How sequence changes in a nanobody affect its predicted fit to a phage tail assembly protein

The target is a phage tail assembly protein from Neisseriaceae, possibly a single domain of it, and the binder is a nanobody.

Target sequence: MAQNEAQKLQENLGVNKVIELFCPVVLADGTRLESVTMRRAKVGDLRAVSHFEGEAAQEIAMLARLCRLVPEDLEDLDLCDYRQLQEFFRTCTEPPVAAGR
Starting nanobody sequence: QVQLQESGGGLVQAGGSLRLSCAASGNIKKIFGSGWYRQAPGKERELVASIFGATIISYADSVKGRFTISRDNAKNTVYLQMNSLKPEDTAVYYCAALIMAEPTEEVPEDTIGYYWGQGTQVTVSS

Computed backbone of the complex, before any changes:
Amino acid sequence: MAQNEAQKLQENLGVNKVIELFCPVVLADGTRLESVTMRRAKVGDLRAVSHFEGEAAQEIAMLARLCRLVPEDLEDLDLCDYRQLQEFFRTCTEPPVAAGR
Amino acid sequence: QVQLQESGGGLVQAGGSLRLSCAASGNIKKIFGSGWYRQAPGKERELVASIFGATIISYADSVKGRFTISRDNAKNTVYLQMNSLKPEDTAVYYCAALIMAEPTEEVPEDTIGYYWGQGTQVTVSS
């Protein structure tokens, strides 16, 4: 019943986000994936995926990179879970409203 | 240098429509995402709509169903179609984009940053 206090602290500080999958998957190496831990995107991540052809390929590569997975792993996710990854990424990429004006 | 220029603002009666455009120009290598923000007098700037990549689109609750963000990558332009306008939509509307800029003599590497337009006034009369 007790929750991992260290995980909750990391989430509160915005370091990582643990995302529980509605539809767990089994990866190619046999690992059962029930949740993913995403880190926030940085400028270097945008640079690293910018060479892929097409926005869909770049997006999948970005999300996989932030989860420390490979793009093929994300292709097996249920769309409702893929949407959870997209939402976290969205919070990382929007221009800051209060900064730079 | 990269610049964003908004256009399409103006005065419109409640219930009317406007289409805002935001054209990006300069040494652009890639636009990762774009968004529209607005600031009414005495209020903080707020997100209205954003688009990142092919499928990541967001709207403020107050504009859902009335506003549509879209883009034309060939023209480096993002649009905001605003329908069923209300007096509460009166604000200065700003375009912002996350852009990879190409190298210049002064900055010999690609750079990635947020760019903002100067704003365009939208006034909705009752």
């Amino acid at each position: 019943m007790a929750q991992n206090e260290a995980q909750k602290l990391q989430e509160n500080l915005g370091v990582n986000k643990v995302i529980e999958l509605f539809c767990p998957v089994v990866l190619a190496d046999g690992t059962r994936l029930e949740s993913v831990t995403m880190r926030r995107a940085k400028v270097g991540d945008l640079r690293a995926v910018s060479h892929f052809e097409g926005e869909a390929a770049q997006e999948i590569a970005m999300l996989a990179r932030l989860c420390r997975l490979v793009p093929e792993d994300l292709e097996d996710l249920d769309l409702c879970d893929y949407r959870q990854l997209q939402e976290f990424f969205r919070t990382c990429t929007e221009p800051p409203v209060a900064a730079g004006r | 240098q990269v610049q964003l220029q908004e256009s399409g603002g103006g005065l419109v009666q409640a219930g009317g429509s406007l289409r805002l455009s935001c054209a990006a120009s300069g040494n652009i290598k890639k636009i990762f995402g774009s968004g529209w923000y607005r600031q009414a007098p005495g209020k903080e700037r707020e997100l209205v709509a954003s688009i990142f990549g092919a499928t990541i689109i967001s709207y403020a609750d107050s504009v859902k169903g009335r506003f549509t963000i879209s883009r034309d990558n060939a023209k480096n332009t993002v649009y905001l179609q605003m329908n069923s306008l209300k007096p509460e939509d009166t604000a200065v509307y700003y375009c912002a984009a996350l852009i990879m800029a190409e190298p210049t003599e002064e900055v010999p590497e690609d750079t990635i940053g947020y760019y903002w337009g100067q704003g365009t006034q939208v006034t909705v009369s009752s």

The structures and the effects described here are all computed, predicted from modelled complexes and judged at the binding interface; none is measured.

The first mutant carries I112→L in CDR3 (numbering simply runs along each chain). It ranks worse than the parent sequence, which stays as it was. In the parent sequence, I112 lies against V43 and L46 of the target, a greasy patch. Leucine is just as greasy and the same size, differing only in where it branches, so lost hydrophobicity can't be the reason. The model finds no reliable placement for L112, and the contacts leave the drop unexplained.

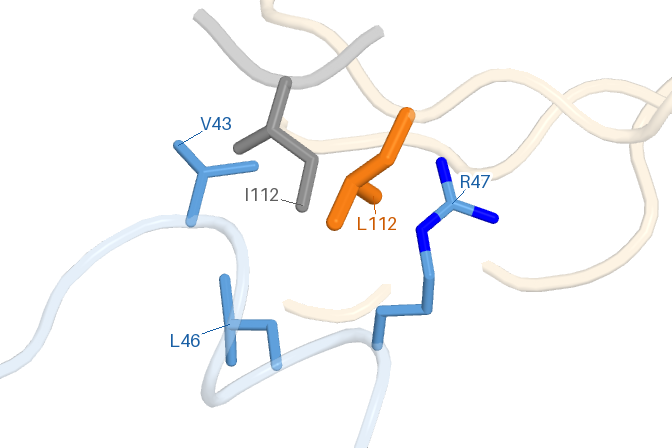
I112→L, with the old side chain in gray, the new one in orange and the target's V43, L46 and R47 in blue. Here and below, any dashes link polar atoms that lie close in one sampled model; only those that persist from model to model count as bonds in the text.

Next comes S50→D, in CDR2 of the nanobody. This mutant is less likely to bind, by the model, and the swap is dropped. The nanobody's S50 hydrogen-bonds to E94 of the target. Aspartate brings a negative charge to a spot facing a negatively charged glutamate, so repulsion is a likely reason, though the new side chain has no dependable modelled position to confirm it.

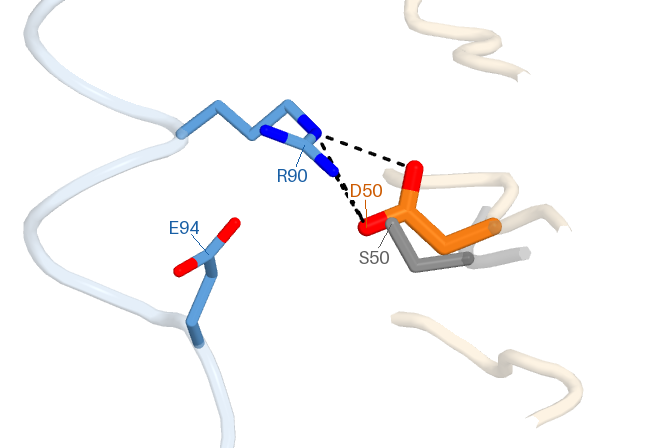
S50→D, shown with R90 and E94 of the target.

The next mutant combines three swaps: F32→L in CDR1, G53→A in CDR2 and D110→G in CDR3. Together they make a poorer predicted binder, and none is kept. Before the change, F32 sits on the target's L46 and S50, G53 makes only slight contact with E55, and the backbone of D110 hydrogen-bonds to R47. Afterwards none of the three positions is placed with confidence. The loss of the F32 ring may matter, but this mutant can't show which swap does the harm.

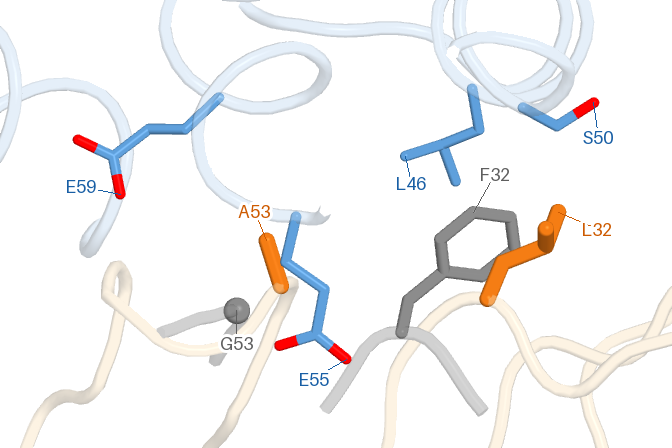
F32→L and G53→A, shown with L46, S50, E55 and E59 of the target.

T55→S, in CDR2, ranks about the same as the parent sequence and is not carried forward. T55 hydrogen-bonds to E59 and Q86 of the target, and S55 keeps both bonds. That fits the chemistry: serine retains the hydroxyl and gives up only a methyl group. Elsewhere, the nanobody's M100 loses its contact with R47, with no visible cost in the ranking.

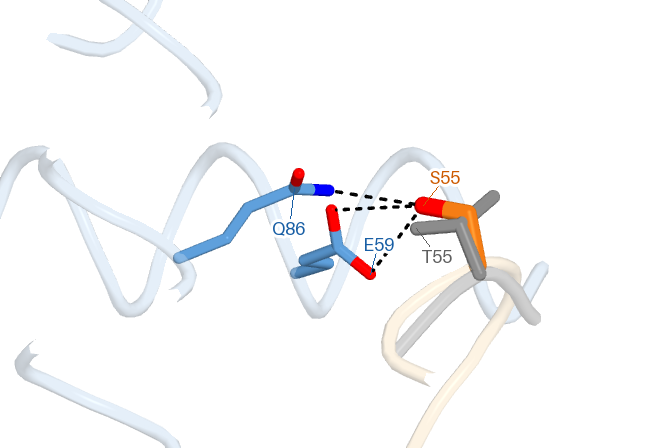
T55→S, shown with E59 and Q86 of the target.

In CDR3, Y114→W is predicted to bind about as well as the parent sequence, which remains in place. The contacts change more than the ranking does. The side chain of Y114 hydrogen-bonds to the target's backbone at T93 and E94 and rests on E94, P95 and P96; W114 touches only T93. Tryptophan is larger but still aromatic. Since so much contact goes without a penalty, this edge of the interface probably contributes little to the predicted binding.

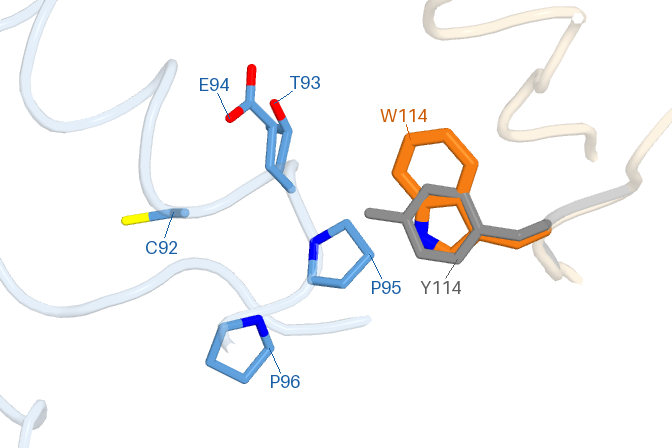
Y114→W, shown with C92, T93, E94, P95 and P96 of the target.

K30→R, in CDR1, leaves the prediction essentially level, and the parent sequence stays. K30 hydrogen-bonds to Q58 of the target. R30 keeps that bond and adds another, from its side chain to the backbone of the target's S50, while the nanobody's M100 again loses R47. Both side chains are long and positively charged, so it is reasonable that one can stand in for the other.

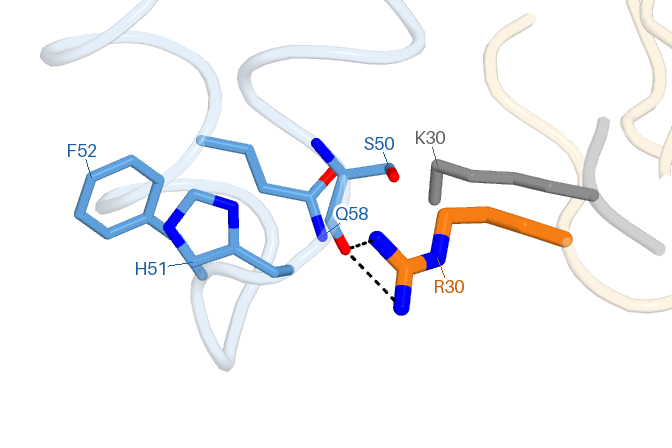
K30→R, shown with S50, H51, F52 and Q58 of the target.

With G53→F, in CDR2, the mutant ranks far better and becomes the new parent sequence, so F53 is carried forward. G53 has no side chain and makes only light contact with E55. F53 reaches V49, Q58, E59, M62 and F89 of the target, a largely hydrophobic set of neighbors, and burying a big aromatic ring among them is the likely source of the gain. The nanobody also shifts on the target. K30 now lies against Q58 instead of hydrogen-bonding to it, and A54 trades its backbone hydrogen bond to E55 for contact with E55 and A56.

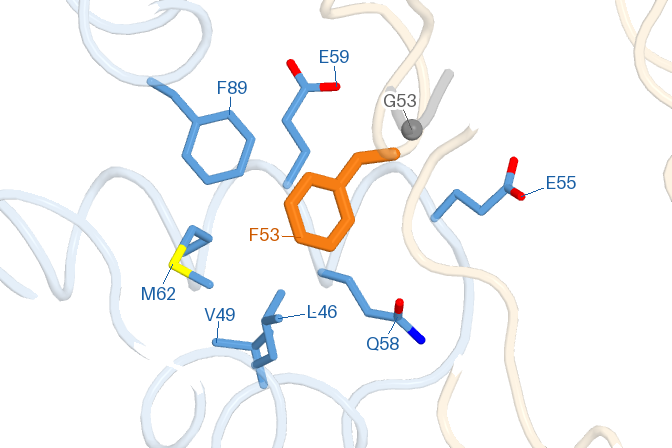
G53→F, shown with L46, V49, E55, Q58, E59, M62 and F89 of the target.

K30→R is tried again, now alongside F53. It still ranks about the same as the parent sequence, and K30 stays. In this pose K30 rests on the target's Q58, whereas R30 turns to S50, touching it and hydrogen-bonding to its backbone. R71, in the nanobody framework, also gains contact with E55. One modest contact replaces another and the positive charge is unchanged, which fits the flat result.

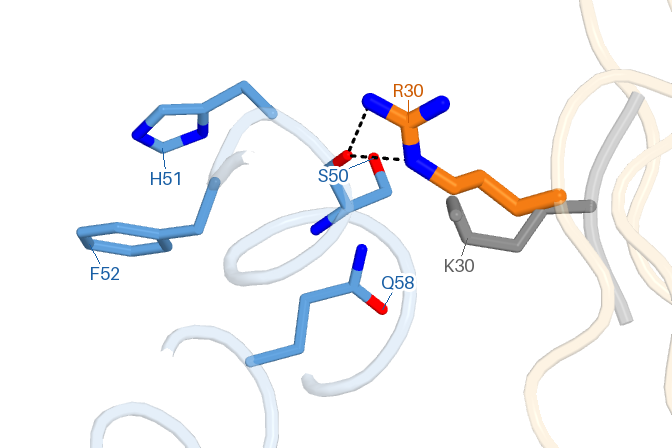
K30→R in the F53 background, shown with S50, H51, F52 and Q58 of the target.

Another triple mutant brings in F32→E in CDR1, I56→L in CDR2 and L98→I in CDR3. It ranks far worse, and all three are discarded. In the parent sequence, F32 covers L46 and S50 of the target, I56 touches E59, Q86, F89 and R90, and L98 sits on L46. None of the replacements has a trustworthy position. Putting a charged glutamate where a phenylalanine met a leucine is the most drastic of the changes, but the blame can't be assigned from this mutant alone.

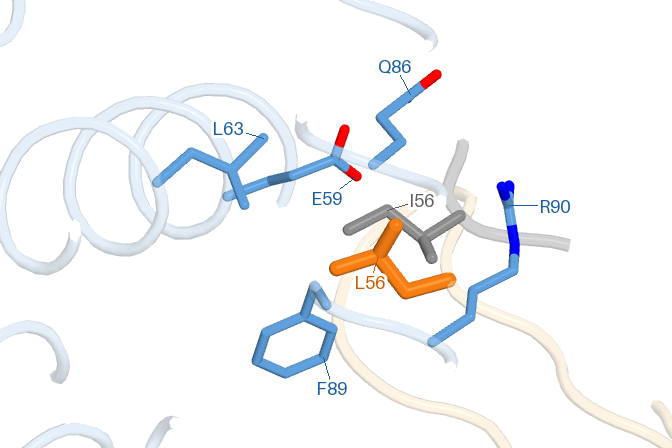
I56→L, shown with E59, L63, Q86, F89 and R90 of the target.

I112→D puts a charged residue at the CDR3 position where leucine was tried earlier. It comes out about even with the parent sequence, and I112 is retained. I112 touches V43, L46 and R47 of the target; D112 keeps V43, gives up L46 and forms a salt bridge with R47. The new charge pairing plausibly makes up for the lost hydrophobic contact. Nearby, the nanobody's S50 regains its hydrogen bond to E94, and its Y37 and F52 pick up contacts with P95 and E94.

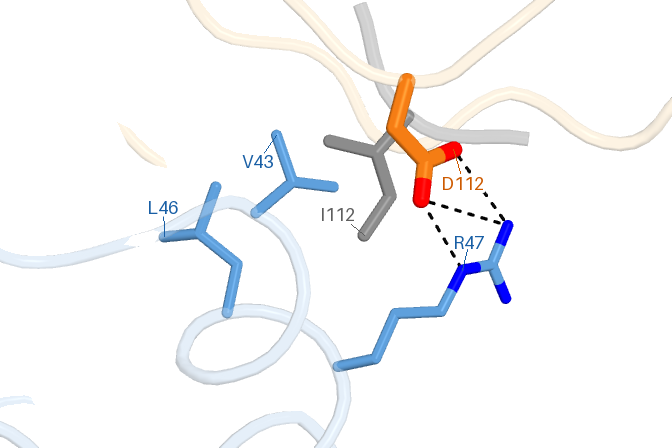
I112→D, shown with V43, L46 and R47 of the target.

D110→H, also in CDR3, makes no real difference to the predicted binding, and D110 stays. Both residues only brush against R47 of the target. Histidine has no negative charge to offer an arginine, and the aspartate wasn't making a firm contact in this pose either, so there was little to lose.

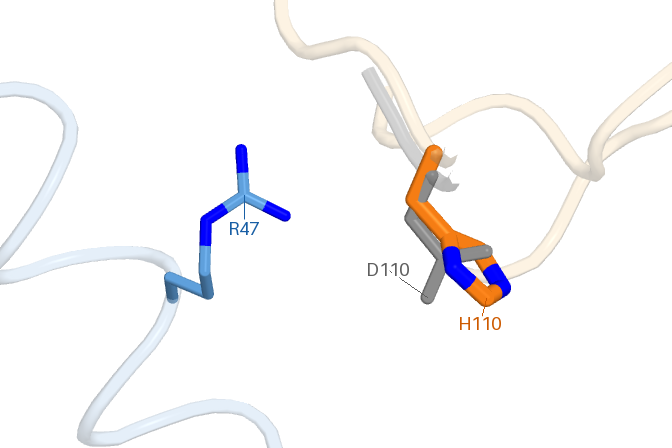
D110→H, shown with R47 of the target.

I56→F, in CDR2, is a far poorer predicted binder than the parent sequence and is rejected. I56 touches E59, Q86, F89 and R90 of the target. F56 holds on to the first three, swaps R90 for L63, and K30 even gains a hydrogen bond to Q58. The contact list looks nearly as good as before, so it doesn't account for so large a drop. The bulkier ring may simply fit this spot badly.

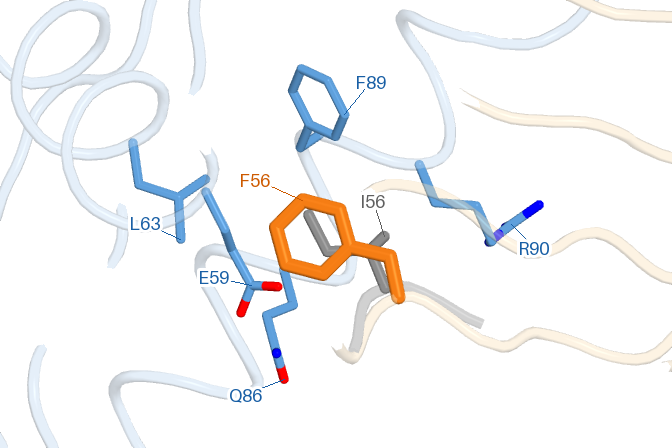
I56→F, shown with E59, L63, Q86, F89 and R90 of the target.

Three neighboring CDR2 residues change together in the next mutant: F52→Y, F53→V and A54→E. It is much less likely to bind, by the model, and the parent sequence stands. There, the nanobody's F52 lies on F89 and T93, F53 fills its site among V49, Q58, E59, M62 and F89, and A54 touches E55 and A56 while its backbone hydrogen-bonds to E59. After the swaps, no position in the trio is modelled reliably. Valine is much smaller than phenylalanine, and E54 adds a negative charge near two target glutamates; either could hurt, but the mutant doesn't separate them.

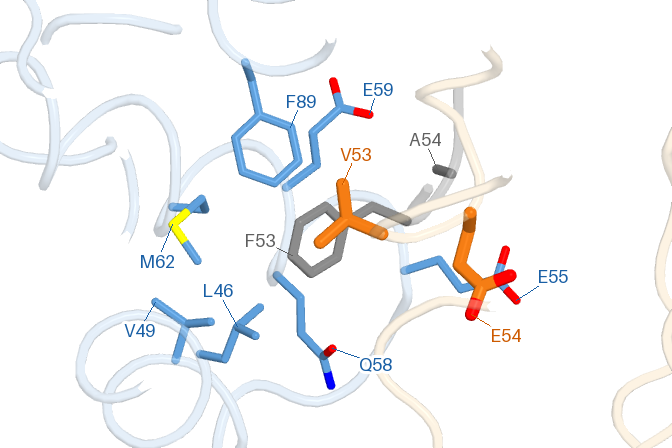
F53→V and A54→E, shown with L46, V49, E55, Q58, E59, M62 and F89 of the target.

F32→L now appears on its own in CDR1. The mutant ranks far worse, so F32 stays. L32 still touches the target's L46 but no longer S50. Contacts elsewhere go too: K30 with Q58, M100 with R47, and the hydrogen bond from framework residue N73 to E55. Leucine is hydrophobic but smaller and not aromatic, so the site seems to need the full ring, not just a greasy side chain.

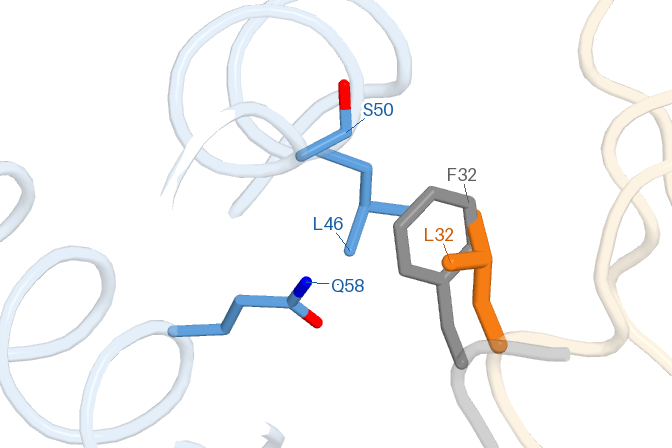
F32→L, shown with L46, S50 and Q58 of the target.

The next mutant joins F53→M and I56→L in CDR2 with Y114→L in CDR3. It is predicted to bind far worse, and nothing is carried over. M53 keeps E59, M62 and F89 of the target but loses V49 and Q58. L56 keeps Q86 and F89 but loses E59 and R90. L114 has no lasting contact, though Y114 made only a slight one with T93. The backbone of D110 gains a hydrogen bond to R47, which doesn't rescue the mutant. The thinner CDR2 contacts probably matter most, but the two swaps there can't be told apart.

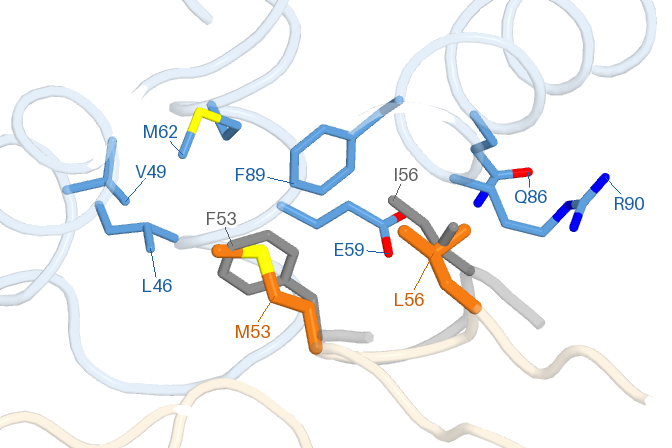
F53→M and I56→L, shown with L46, V49, E59, M62, Q86, F89 and R90 of the target.

K30→R in CDR1, T55→S in CDR2 and D110→E in CDR3 are then combined. This mutant ranks better and becomes the parent sequence, carrying all three swaps forward with F53. The side chain of R30 hydrogen-bonds to the backbone of the target's S50 in place of K30's contact with Q58. S55 keeps every hydrogen bond that T55 made, to E59 and Q86. E110 forms a salt bridge with R47, which D110 only grazed. K30→R and T55→S were each neutral alone, the latter before F53 was present, so the new salt bridge is the likeliest contributor. D110→E was never tested by itself, however, and the gain may belong to the combination.

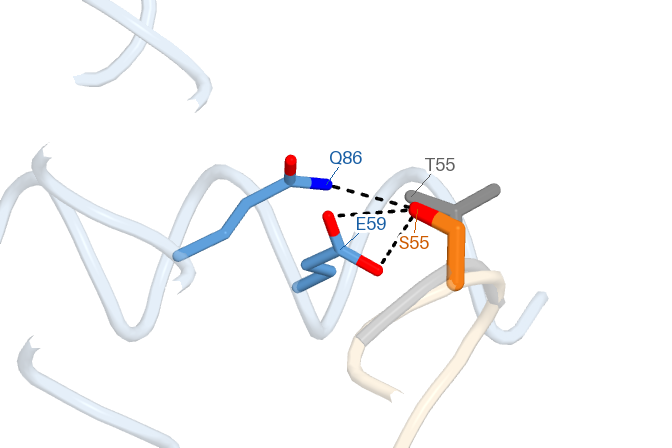
T55→S in the triple mutant, shown with E59 and Q86 of the target.

F53→Y, in CDR2, ranks worse than the new parent sequence, and F53 is kept. Y53 still touches Q58, E59, M62 and F89 of the target but loses V49, and the nanobody's F32 and M100 both lose contact with S50. Tyrosine is phenylalanine plus a polar hydroxyl, which is probably unwelcome in so hydrophobic a site.

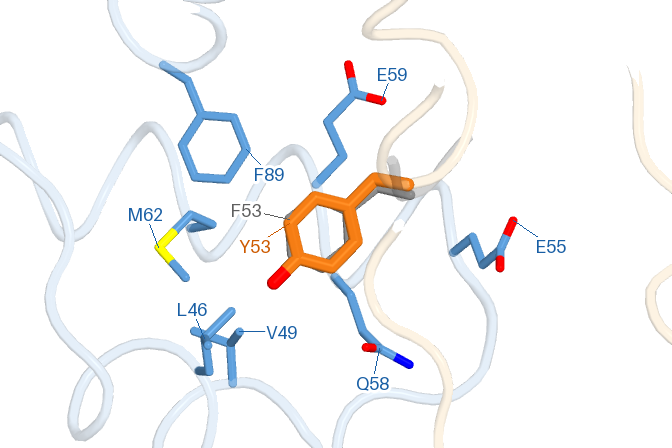
F53→Y, shown with L46, V49, E55, Q58, E59, M62 and F89 of the target.

F32→L returns, this time beside R30, S55 and E110. Once more it makes a far poorer predicted binder, and F32 remains. As before, the leucine keeps L46 of the target and loses S50. R30 gains contact with Q58, but that doesn't make up for the missing aromatic ring.

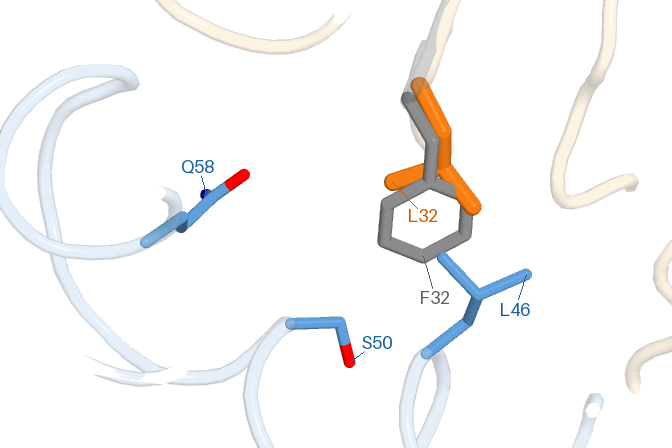
F32→L in the newer background, shown with L46, S50 and Q58 of the target.

F32→E, at the same CDR1 position, also ranks far worse, and the parent sequence is unchanged. E32 still reaches L46 of the target but not S50. A charged side chain is a poor partner for a leucine, which likely adds to the loss of the ring.

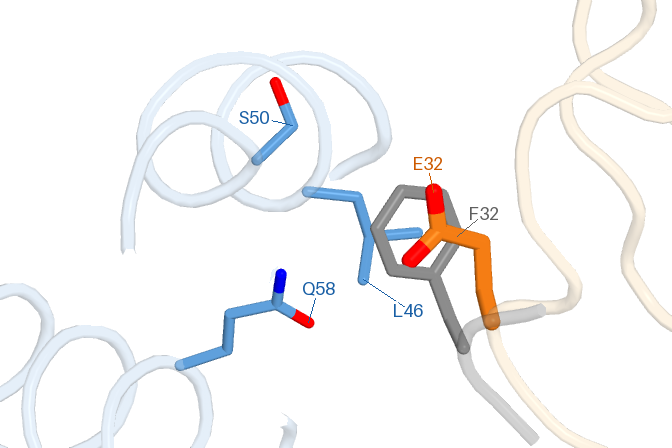
F32→E, shown with L46, S50 and Q58 of the target.

The best design of the run is therefore the parent sequence with R30, F53, S55 and E110, ranked far better than the starting nanobody.

Best nanobody sequence: QVQLQESGGGLVQAGGSLRLSCAASGNIKRIFGSGWYRQAPGKERELVASIFFASIISYADSVKGRFTISRDNAKNTVYLQMNSLKPEDTAVYYCAALIMAEPTEEVPEETIGYYWGQGTQVTVSS

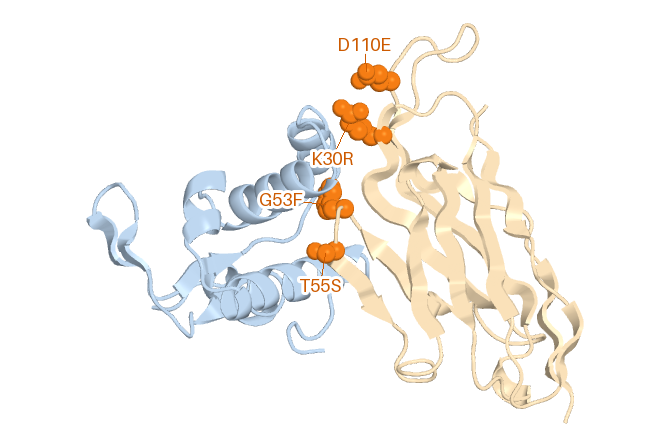
The whole final complex, with the target in pale blue, the binder in pale orange and the side chains that differ from the start as orange spheres.

What this target wants, as far as the predictions go, is a hydrophobic and largely aromatic core from the nanobody, with polar and charged contacts around it. Position 53 favors phenylalanine, set among V49, Q58, E59, M62 and F89 of the target: glycine leaves the site empty, and tyrosine is worse. Position 32 also favors phenylalanine, over L46 and S50, since leucine and glutamate each cost a great deal on their own. Position 56 favors isoleucine; phenylalanine is much worse, while leucine appears only in poor combinations, so its own effect is unknown.

Around that core, position 55 needs a small hydroxyl side chain, serine or threonine, to reach E59 and Q86. Position 30 accepts lysine or arginine. At position 110, glutamate can pair with R47 of the target and is a promising choice, though not proven alone. Position 112 does best with isoleucine among the residues tried, with aspartate about equal and leucine worse. Position 114 tolerates tyrosine or tryptophan.

The predictions advise against shrinking or charging F32, adding a polar group to F53, and placing a negative charge at position 50 of the nanobody, opposite E94. A negative charge at position 54, near E55 and E59, also looks risky, though it was tried only alongside other swaps.